Researcher: The surface this antibody Fv covers is an arginine-rich patch of helices, loops and strands on a Leifsonia polyketide cyclase/dehydrase.

Target sequence: MATNETVLTIDIGASPERVFATLADLDGYPAWLPRTRTSAGGASSAKGTAYTDASLIGTAQGTVREYEPDRLLVFEQAAAPRRSGGSRLAITIRYELTPIDGGTRVVRRGAVSARGLIGIVRPLAAAAIASENRRTLRVLKEHLEQR

Starting Fv: VH: QVQLQQSGAELVKPGASVKLSCKASGYDFTDYNMYWVKQRPGQGLEWIGEILPVVGLTNFNEKFKSKATLTVDKSSSTAYMQLSSLTSEDSAVYYCTRDEFLDYWGQGTLVTVSA VL: DIQMTQSPASLSVSVGETVTITCRASENLYKSAAWYQQKQGKSPQLLVYAASNLKDGVPSRFSGSGSGTQYSLKINSLQSEDFGSYYCQHRHDLKITFGGGTKLEIK

This is the structural model for those sequences.
């Protein structure tokens, strides 16, 4: 089993409450992250909430694994991204929020592994996922700092 | 400064192909999708497709899927669109534009298809 | 496919007037709407993204609004440099659609 883990950190000039509310509003993603269509079908965001995520890279089915308001949000999802060579991937996305002077420090921990003992995380799939991760944090900051 | 510099006007015959270029500068080319847009004379804007340069993934308007081919050269920060089997309906200005918000546009390339 | 109607198709107005251009869609766009200005002979330029966010450098007399199926661009106190064509744009299912355009002409 192959695993890729990334840690990205960004400081956002918005309160932890505003950052968490934006990240947790699954049906609201298309407004600020328009290349991705995330949907929970109107379900309230909480631990165990199911969602779908669609982007140029592919589709994923996921759940909210951990939900601690203003502090911690964890998603787990299964995907077969374009450029994966048909491998199914398990993806964990962990957002850790810490108050700082003037805003919030956001730590995004991403883990990607191929499902099954013989699966491989292909380099092009990993590159596409890494690009999406950087874009997500960039546009999140831009969106929240408009206010 | 973000800049998108497009190649010069093309005069081509029906049935031919043409390859248009869009050279990017002032930003990390691989982190932003490139989009292509068609505008016929006196008419509106029509999306052709997009490409993610880091991995070459593309997505097309179905109308253009067999007409256009999108590629990039990461080392020169240049995006390309090839249009095939040209007809008079392909006579238009073609723009490249950056990012999902289409925040910066090239100057456009006029393609004229004439018998 | 989403049906999308931009209105009016053309508008003849005087400098100093206030103008509203609308885009209506057959389905919810989730505020993934943008507005572009194109002056004659020039490339389009982004004015508004995410329904209401003004791009840096765009004069504050421009504003965008809307939610659900209806979105508007408003130009307060029209200036002589504001004449040209305006397009709404949205995304749905990873597809990009432009409105038919509004030609804004001096009266």
């Amino acid at each position: 089993m192959a695993t890729n883990e990334t840690v990205l950190t960004i400081d956002i000039g918005a309160s932890p409450e505003r950052v968490f509310a934006t990240l947790a509003d699954l049906d609201g993603y298309p407004a600020w992250l328009p290349r991705t269509r995330t949907s929970a079908g109107g379900a309230s965001s909480a631990k165990g909430t199911a969602y779908t995520d669609a982007s140029l890279i592919g589709t994923a089915q996921g759940t909210v694994r951990e939900y601690e308001p203003d502090r911690l949000l964890v998603f787990e999802q299964a995907a077969a991204p374009r450029r994966s060579g048909g491998s199914r991937l398990a993806i964990t996305i962990r957002y850790e929020l810490t108050p700082i002077d003037g805003g919030t420090r956001v730590v995004r921990r991403g883990a990607v592994s191929a499902r099954g003992l013989i699966g491989i995380v292909r380099p092009l799939a990993a590159a596409a996922i890494a690009s999406e991760n950087r874009r997500t944090l960039r546009v999140l900051k831009e969106h929240l700092e408009q206010r | 400064q973000v800049q998108l510099q497009q190649s010069g006007a093309e005069l081509v015959k029906p049935g031919a192909s043409v390859k248009l270029s869009c050279k990017a500068s002032g930003y990390d080319f691989t982190d932003y999708n490139m989009y292509w847009v068609k505008q016929r004379p006196g008419q509106g804007l029509e999306w052709i497709g997009e490409i993610l340069p880091v991995v070459g993934l593309t997505n097309f308007n179905e109308k253009f899927k067999s007409k256009a081919t999108l590629t990039v050269d990461k080392s020169s920060s240049t995006a390309y669109m090839q249009l095939s089997s040209l007809t008079s309906e392909d006579s238009a200005v073609y723009y490249c534009t950056r990012d999902e918000f289409l925040d910066y546009w090239g100057q456009g390339t006029l393609v004229t298809v004439s018998a | 496919d989403i049906q999308m109607t931009q209105s009016p198709a053309s508008l003849s107005v005087s400098v100093g007037e206030t103008v509203t251009i609308t885009c209506r869609a057959s389905e919810n766009l989730y505020k993934s709407a943008a507005w572009y200005q194109q002056k004659q002979g020039k490339s389009p330029q982004l004015l508004v993204y995410a329904a209401s966010n003004l791009k840096d450098g765009v004069p504050s007399r421009f504003s965008g609004s809307g939610s659900g199926t209806q979105y508007s661009l408003k130009i307060n106190s029209l200036q002589s440099e504001d004449f040209g064509s305006y397009y709404c744009q949205h995304r749905h299912d990873l597809k990009i659609t432009f409105g038919g355009g509004t030609k804004l002409e001096i009266k």

H: and L: mark the heavy and light chains, numbered sequentially, and unprefixed residues are the target's.

Modeller: Every structure and outcome here is a model's prediction, plausible but untested by experiment.

Researcher: H:N33 hydrogen-bonds to R35, and L:Y30 rests on P30. Do H:N33L and L:Y30R reduce binding?

Modeller: No, predicted binding increases, and this design becomes the template. H:L33 still lies against R35. L:R30 keeps the P30 contact, salt-bridges D27 and hydrogen-bonds to the D27 and T38 backbones. That anchoring probably outweighs sitting near positive R37, though either mutation may contribute.

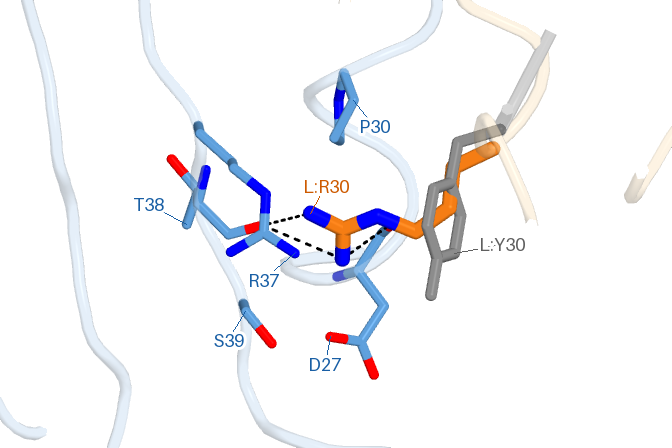
L:Y30R near D27, P30, R37 and T38, with the old side chain gray, the new one orange and target residues blue. Dashes in these pictures mark polar contacts in a single prediction; the text follows the consensus of the predictions, so the two can differ.

Researcher: H:D31 hydrogen-bonds to S131 and salt-bridges R134, while L:S32 touches P30. How would H:D31H and L:S32L change engagement?

Modeller: They weaken predicted engagement sharply, leaving no reliable pose. Histidine gives up the charge that suits R134, and leucine may crowd P30. The template stays.

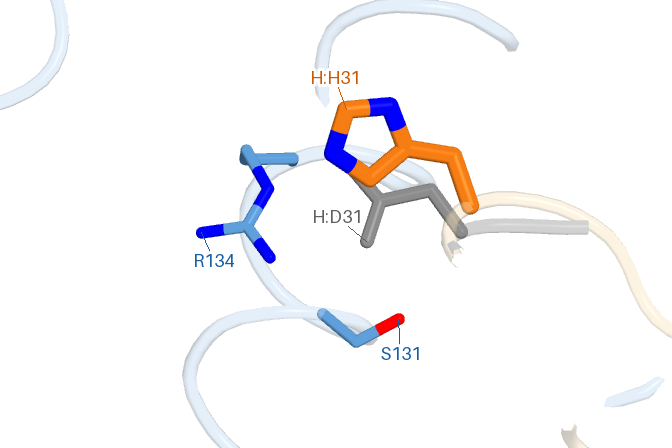
H:D31H beside S131 and R134, laid onto the template's pose.

Researcher: H:Y32 leans on R138, H:E100 contacts L33 through R35 and salt-bridges R135, and L:S32 meets P30. Do H:Y32D, H:E100Y and L:S32T make a weaker binder?

Modeller: Yes, it is predicted weaker, so none is kept. H:D32 pairs with R138, L:T32 stays on P30, and H:Y100 shifts to V139, E142 and H143. A bulky ring may be a poor substitute for the acid, but the effects are entangled.

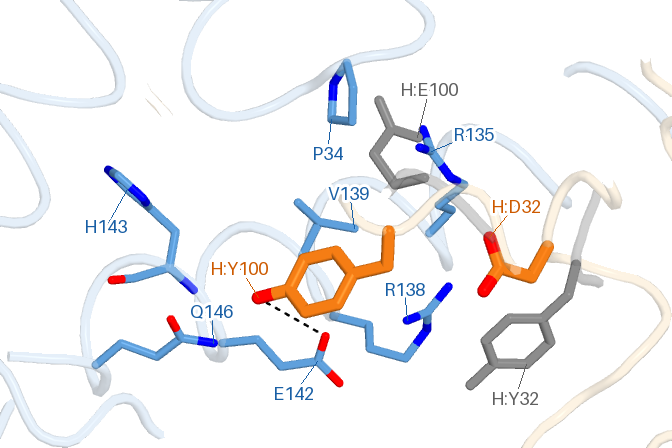
H:E100Y and H:Y32D near P34, R135, R138, V139, E142 and H143.

Researcher: H:L52 grazes L56, I57, A128 and S131, L:R30 holds D27 and T38, and L:A50 brushes A31. Do H:L52D, L:R30G and L:A50R reduce binding?

Modeller: Yes, predicted binding falls steeply, with no dependable placement, and the template stands. Glycine removes the D27 partner, while the other mutations put charges beside nonpolar surface. Any of these could hurt.

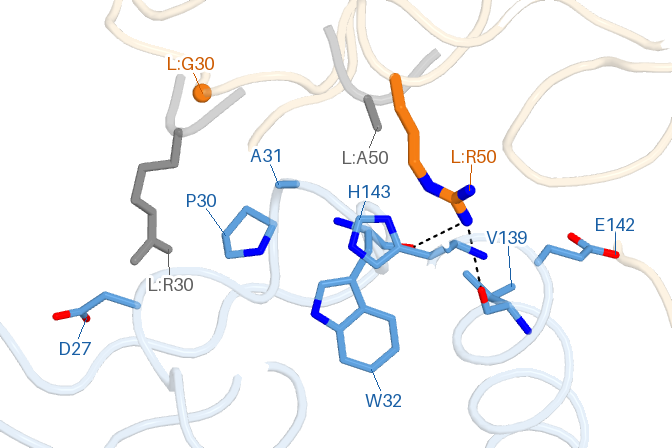
L:R30G and L:A50R near D27, P30, A31 and E142.

Researcher: H:L52 makes only those light contacts, and H:L57 lies against L56, I57, R82 and R83. How would H:L52F and H:L57Y change engagement?

Modeller: Modelled engagement is far weaker, so both are dropped. H:F52 presses on leucine's former neighbours plus E132, and H:Y57 adds a hydrogen bond to the R82 backbone. However, H:V55 loses A127 and H:E100 loses its R35 backbone bond. The rings may together be too bulky.

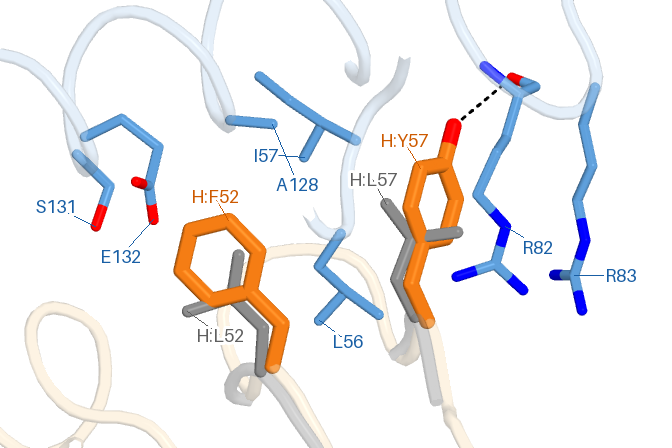
H:L57Y and H:L52F among L56, I57, R82, R83, A128 and S131.

Researcher: L:S32 touches P30, L:H92 skims R37, and L:I96 has no lasting contact. Do L:S32A, L:H92Y and L:I96L make a weaker binder?

Modeller: No, a stronger one in the prediction, and it becomes the template. L:A32 stays on P30, L:Y92 spans P30 and R37, and L:L96 reaches R35. Proline rings and arginine stems offer nonpolar surface, so better packing plausibly explains the joint gain.

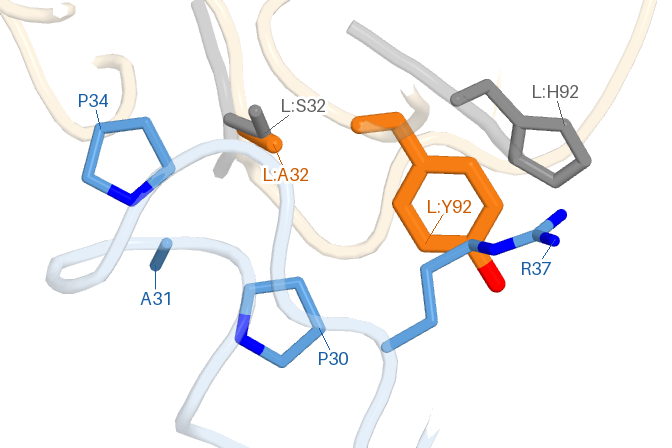
L:S32A and L:H92Y near P30, A31, P34 and R37.

Researcher: H:V55 sits on L124, A127 and A128, and H:L57 on I57, R82 and R83. Do H:V55R and H:L57A reduce binding?

Modeller: No, predicted binding holds, and the template is retained. H:R55 covers the same patch, presumably with its hydrocarbon stem. H:A57 loses contact, suggesting that leucine is dispensable here.

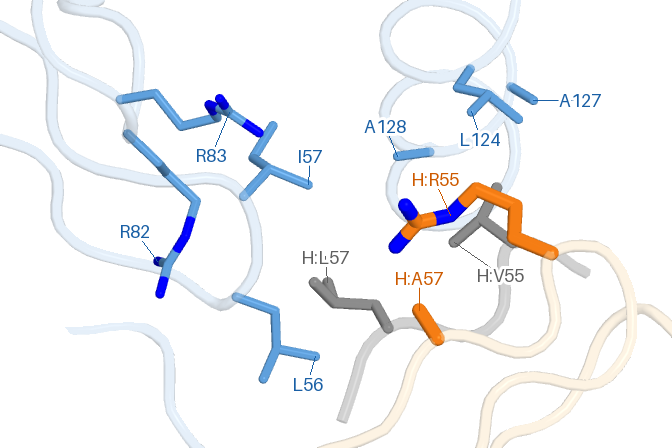
H:V55R and H:L57A near I57, R82, R83, L124, A127 and A128.

Researcher: H:Y32 hydrogen-bonds to R138, H:E100 now rests against R135, and L:Y92 covers P30 and R37. How would H:Y32W, H:E100Q and L:Y92F change engagement?

Modeller: Computed engagement is about unchanged, so they are not adopted. H:W32 spreads over R135, R138 and V139, and H:Q100 meets P34 and V139. L:F92 keeps tyrosine's contacts, hinting that the ring matters more than the hydroxyl.

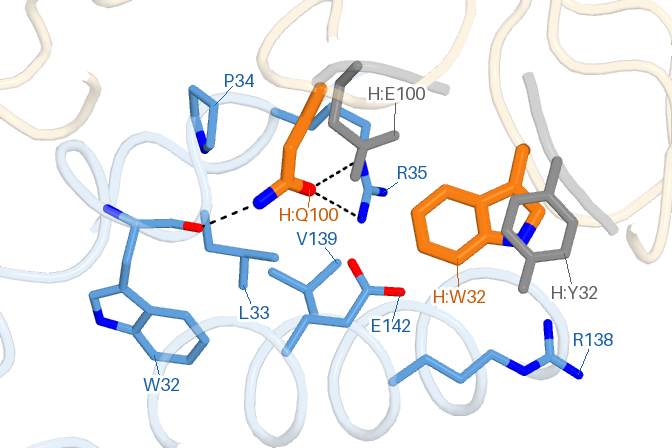
H:E100Q and H:Y32W near P34, R35, R138 and V139.

Researcher: L:R30 binds D27 and T38, and shares P30 with L:Y92. Do L:R30V and L:Y92Q make a weaker binder?

Modeller: Yes, much weaker by prediction, and the model cannot settle on a pose. Losing the salt bridge and the ring together probably loosens this whole corner. The template stays.

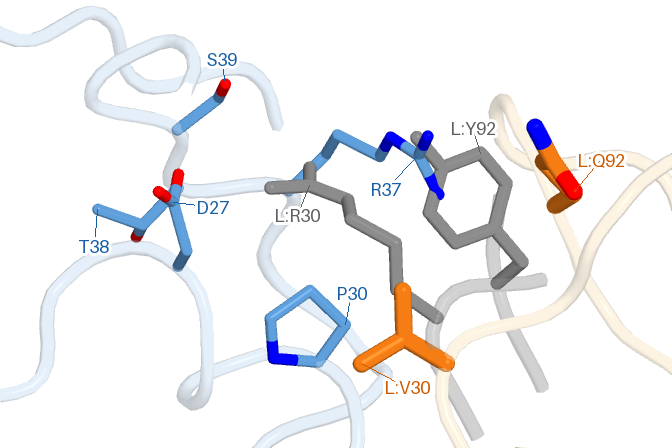
L:R30V and L:Y92Q near D27, P30, R37 and T38.

Researcher: L:L29 has no persistent target contact, while L:R30 holds D27, P30 and T38. Do L:L29F and L:R30H reduce binding?

Modeller: Yes, modelled binding drops, and both are discarded. L:F29 gains no contact, and L:H30 keeps only P30. Histidine is shorter and mostly uncharged, so it likely cannot replace arginine at D27.

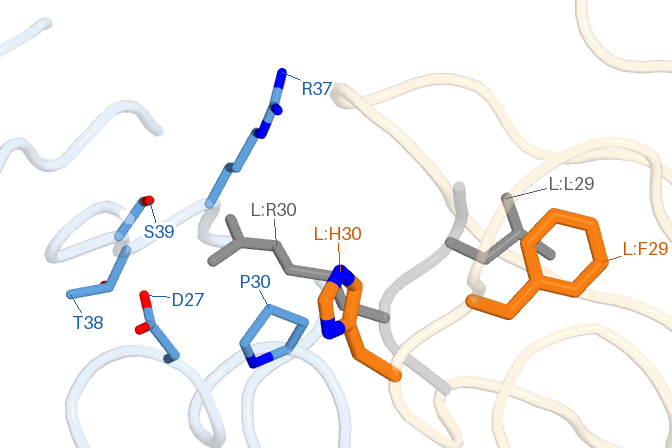
L:R30H and L:L29F near D27, P30, R37 and T38.

Researcher: H:Y32 lies along R138 and hydrogen-bonds to it, and H:F101 touches V139. How would H:Y32R and H:F101D change engagement?

Modeller: They leave predicted engagement about level, and the template remains. H:R32 lies against R138, and H:D101 sits near E142. Both bring like charges together, so the contacts do not explain this tolerance.

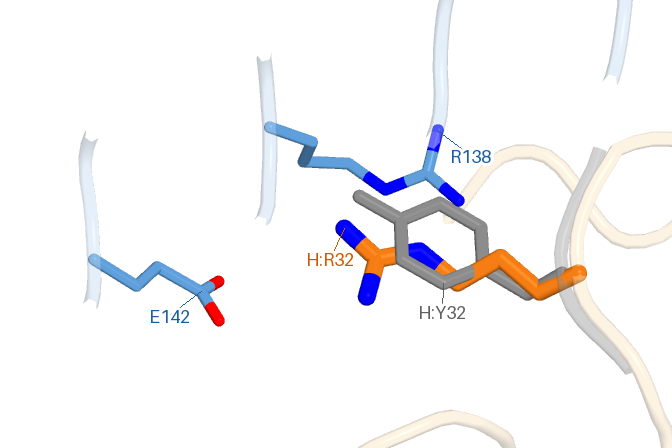
H:Y32R with R138 and E142.

Researcher: H:Y35 hydrogen-bonds to R35, and L:A32 touches P30. Do H:Y35L and L:A32L make a weaker binder?

Modeller: Yes, the expected loss is large, so neither stays. H:L35 no longer reaches the target. L:L32 spreads over P30, A31 and P34, while L:R30 loses its D27 salt bridge. Both designs with L:L32 fare badly, suggesting crowding, but the lost R35 bond could matter too.

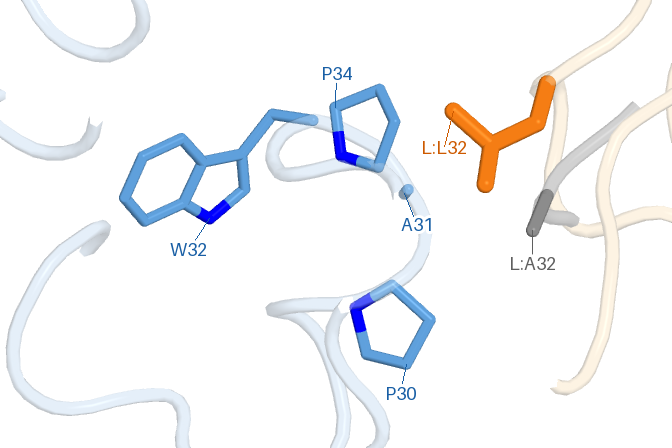
L:A32L beside P30, A31, W32 and P34.

Researcher: L:A32 rests on P30, and L:R91 touches P34 and bonds backbone to backbone with R35. Do L:A32V and L:R91I reduce binding?

Modeller: No, computed binding holds, without displacing the template. L:V32 meets P30 and P34, and L:I91 lies against P34 and R35. Valine seems small enough to fit, and the charge of L:R91 appears unnecessary.

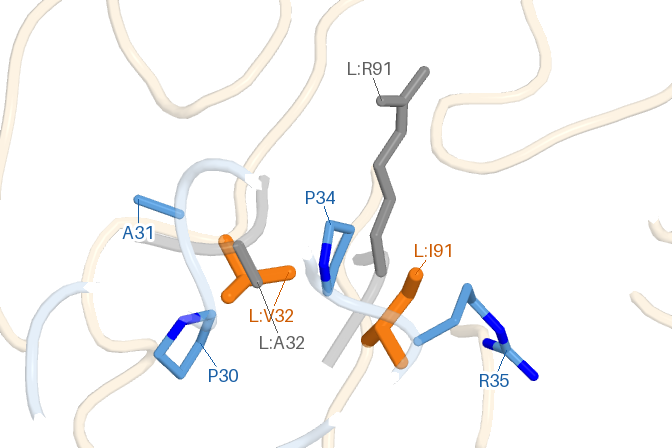
L:R91I and L:A32V near P30, A31, P34 and R35.

Researcher: The H:G56 backbone hydrogen-bonds to R83, and H:N59 brushes L56. How would H:G56K and H:N59G change engagement?

Modeller: The prediction shows little change, and the template carries on. H:K56 only grazes R83, and H:G59 loses touch with the target. The original contacts probably contribute little.

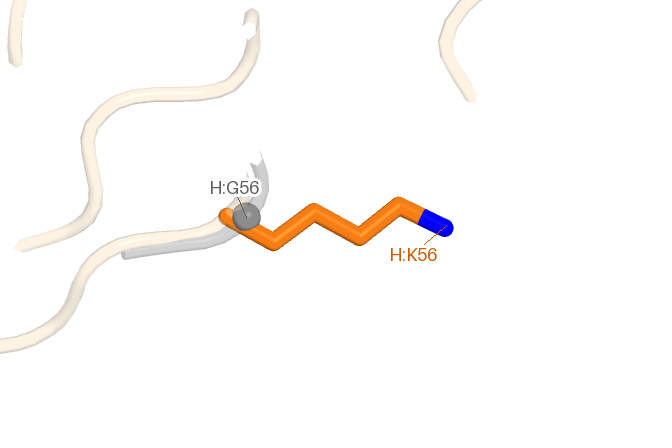
H:G56K, with no target residue close enough to be drawn.

Researcher: H:Y32 contacts R138, and H:L57 lies on I57, R82 and R83. Do H:Y32R and H:L57F make a weaker binder?

Modeller: No, predicted binding is much the same, so the template is kept. H:R32 again lies beside R138, while H:F57 shifts to R83, L124 and A128. Since a ring fits here, H:L52F looks the likelier cause of the earlier loss with H:L57Y, though that remains an inference.

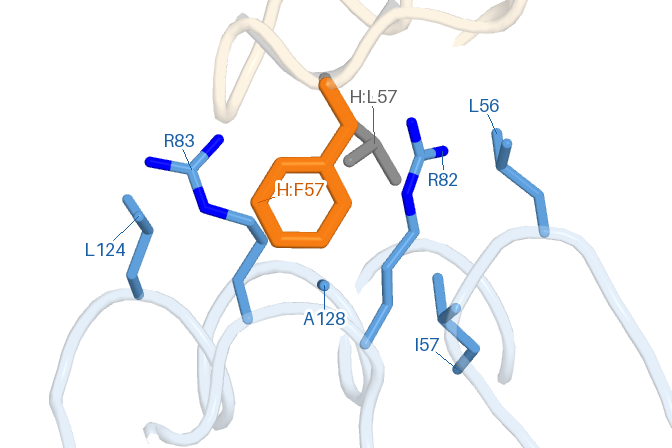
H:L57F near I57, R82, R83, L124 and A128.

Researcher: H:N59 lightly touches L56, and H:E100 rests against R135. Do H:N59E and H:E100D reduce binding?

Modeller: No, they increase predicted binding, giving a new template. H:E59 salt-bridges R82, while the shorter H:D100 salt-bridges R138 and touches V139. Well-placed acids probably suit these arginines, though their shares cannot be separated.

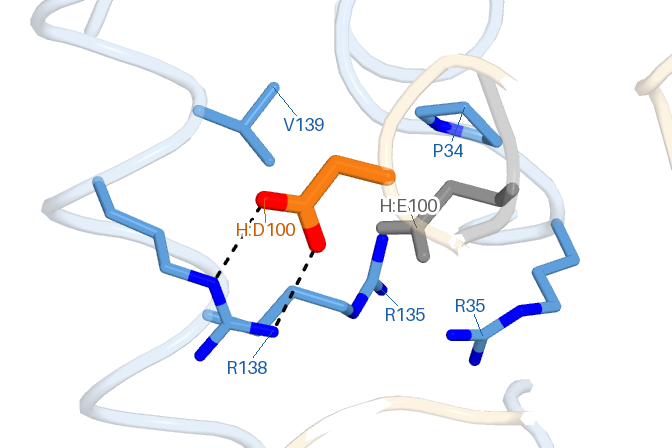
H:E100D near P34, R35, R135, R138 and V139.

Researcher: Which design is best overall?

Modeller: That one, predicted to bind far better than the start, with a confidently modelled interface. It carries H:N33L, H:N59E, H:E100D, L:Y30R, L:S32A, L:H92Y and L:I96L.

Final Fv: VH: QVQLQQSGAELVKPGASVKLSCKASGYDFTDYLMYWVKQRPGQGLEWIGEILPVVGLTEFNEKFKSKATLTVDKSSSTAYMQLSSLTSEDSAVYYCTRDDFLDYWGQGTLVTVSA VL: DIQMTQSPASLSVSVGETVTITCRASENLRKAAAWYQQKQGKSPQLLVYAASNLKDGVPSRFSGSGSGTQYSLKINSLQSEDFGSYYCQHRYDLKLTFGGGTKLEIK

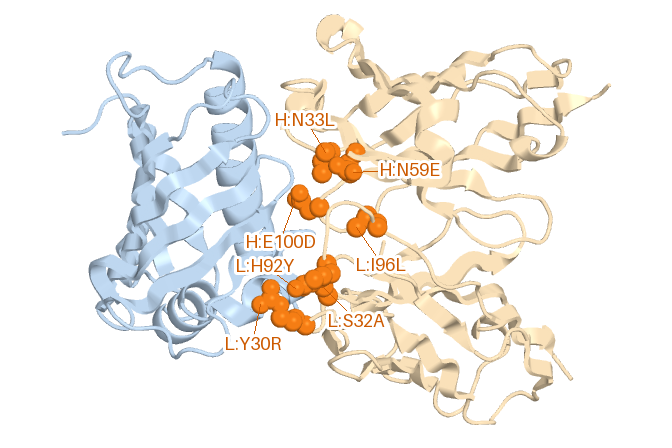
The final complex, with the target pale blue, the binder pale orange and side chains that differ from the start as orange spheres.

Researcher: What does this target want from a binder?

Modeller: The predictions favor acids facing its arginines: H:D31 at R134 and R138, H:E59 at R82, H:D99 at R35 and H:D100 at R138. They also favor L:R30 against D27, since every design replacing it fares worse. Around P30, they prefer a small side chain at L:32 and an aromatic ring at L:92. Near R35 and L56, they support H:L33, H:Y35 and H:L52, while H:32, H:55 and H:57 can tolerate variety.

Because mutations come in groups, individual assignments are tentative. Even so, the predictions argue against leucine at L:32, an acid or bulky ring at H:52, and giving up H:D31, H:Y35 or L:R30.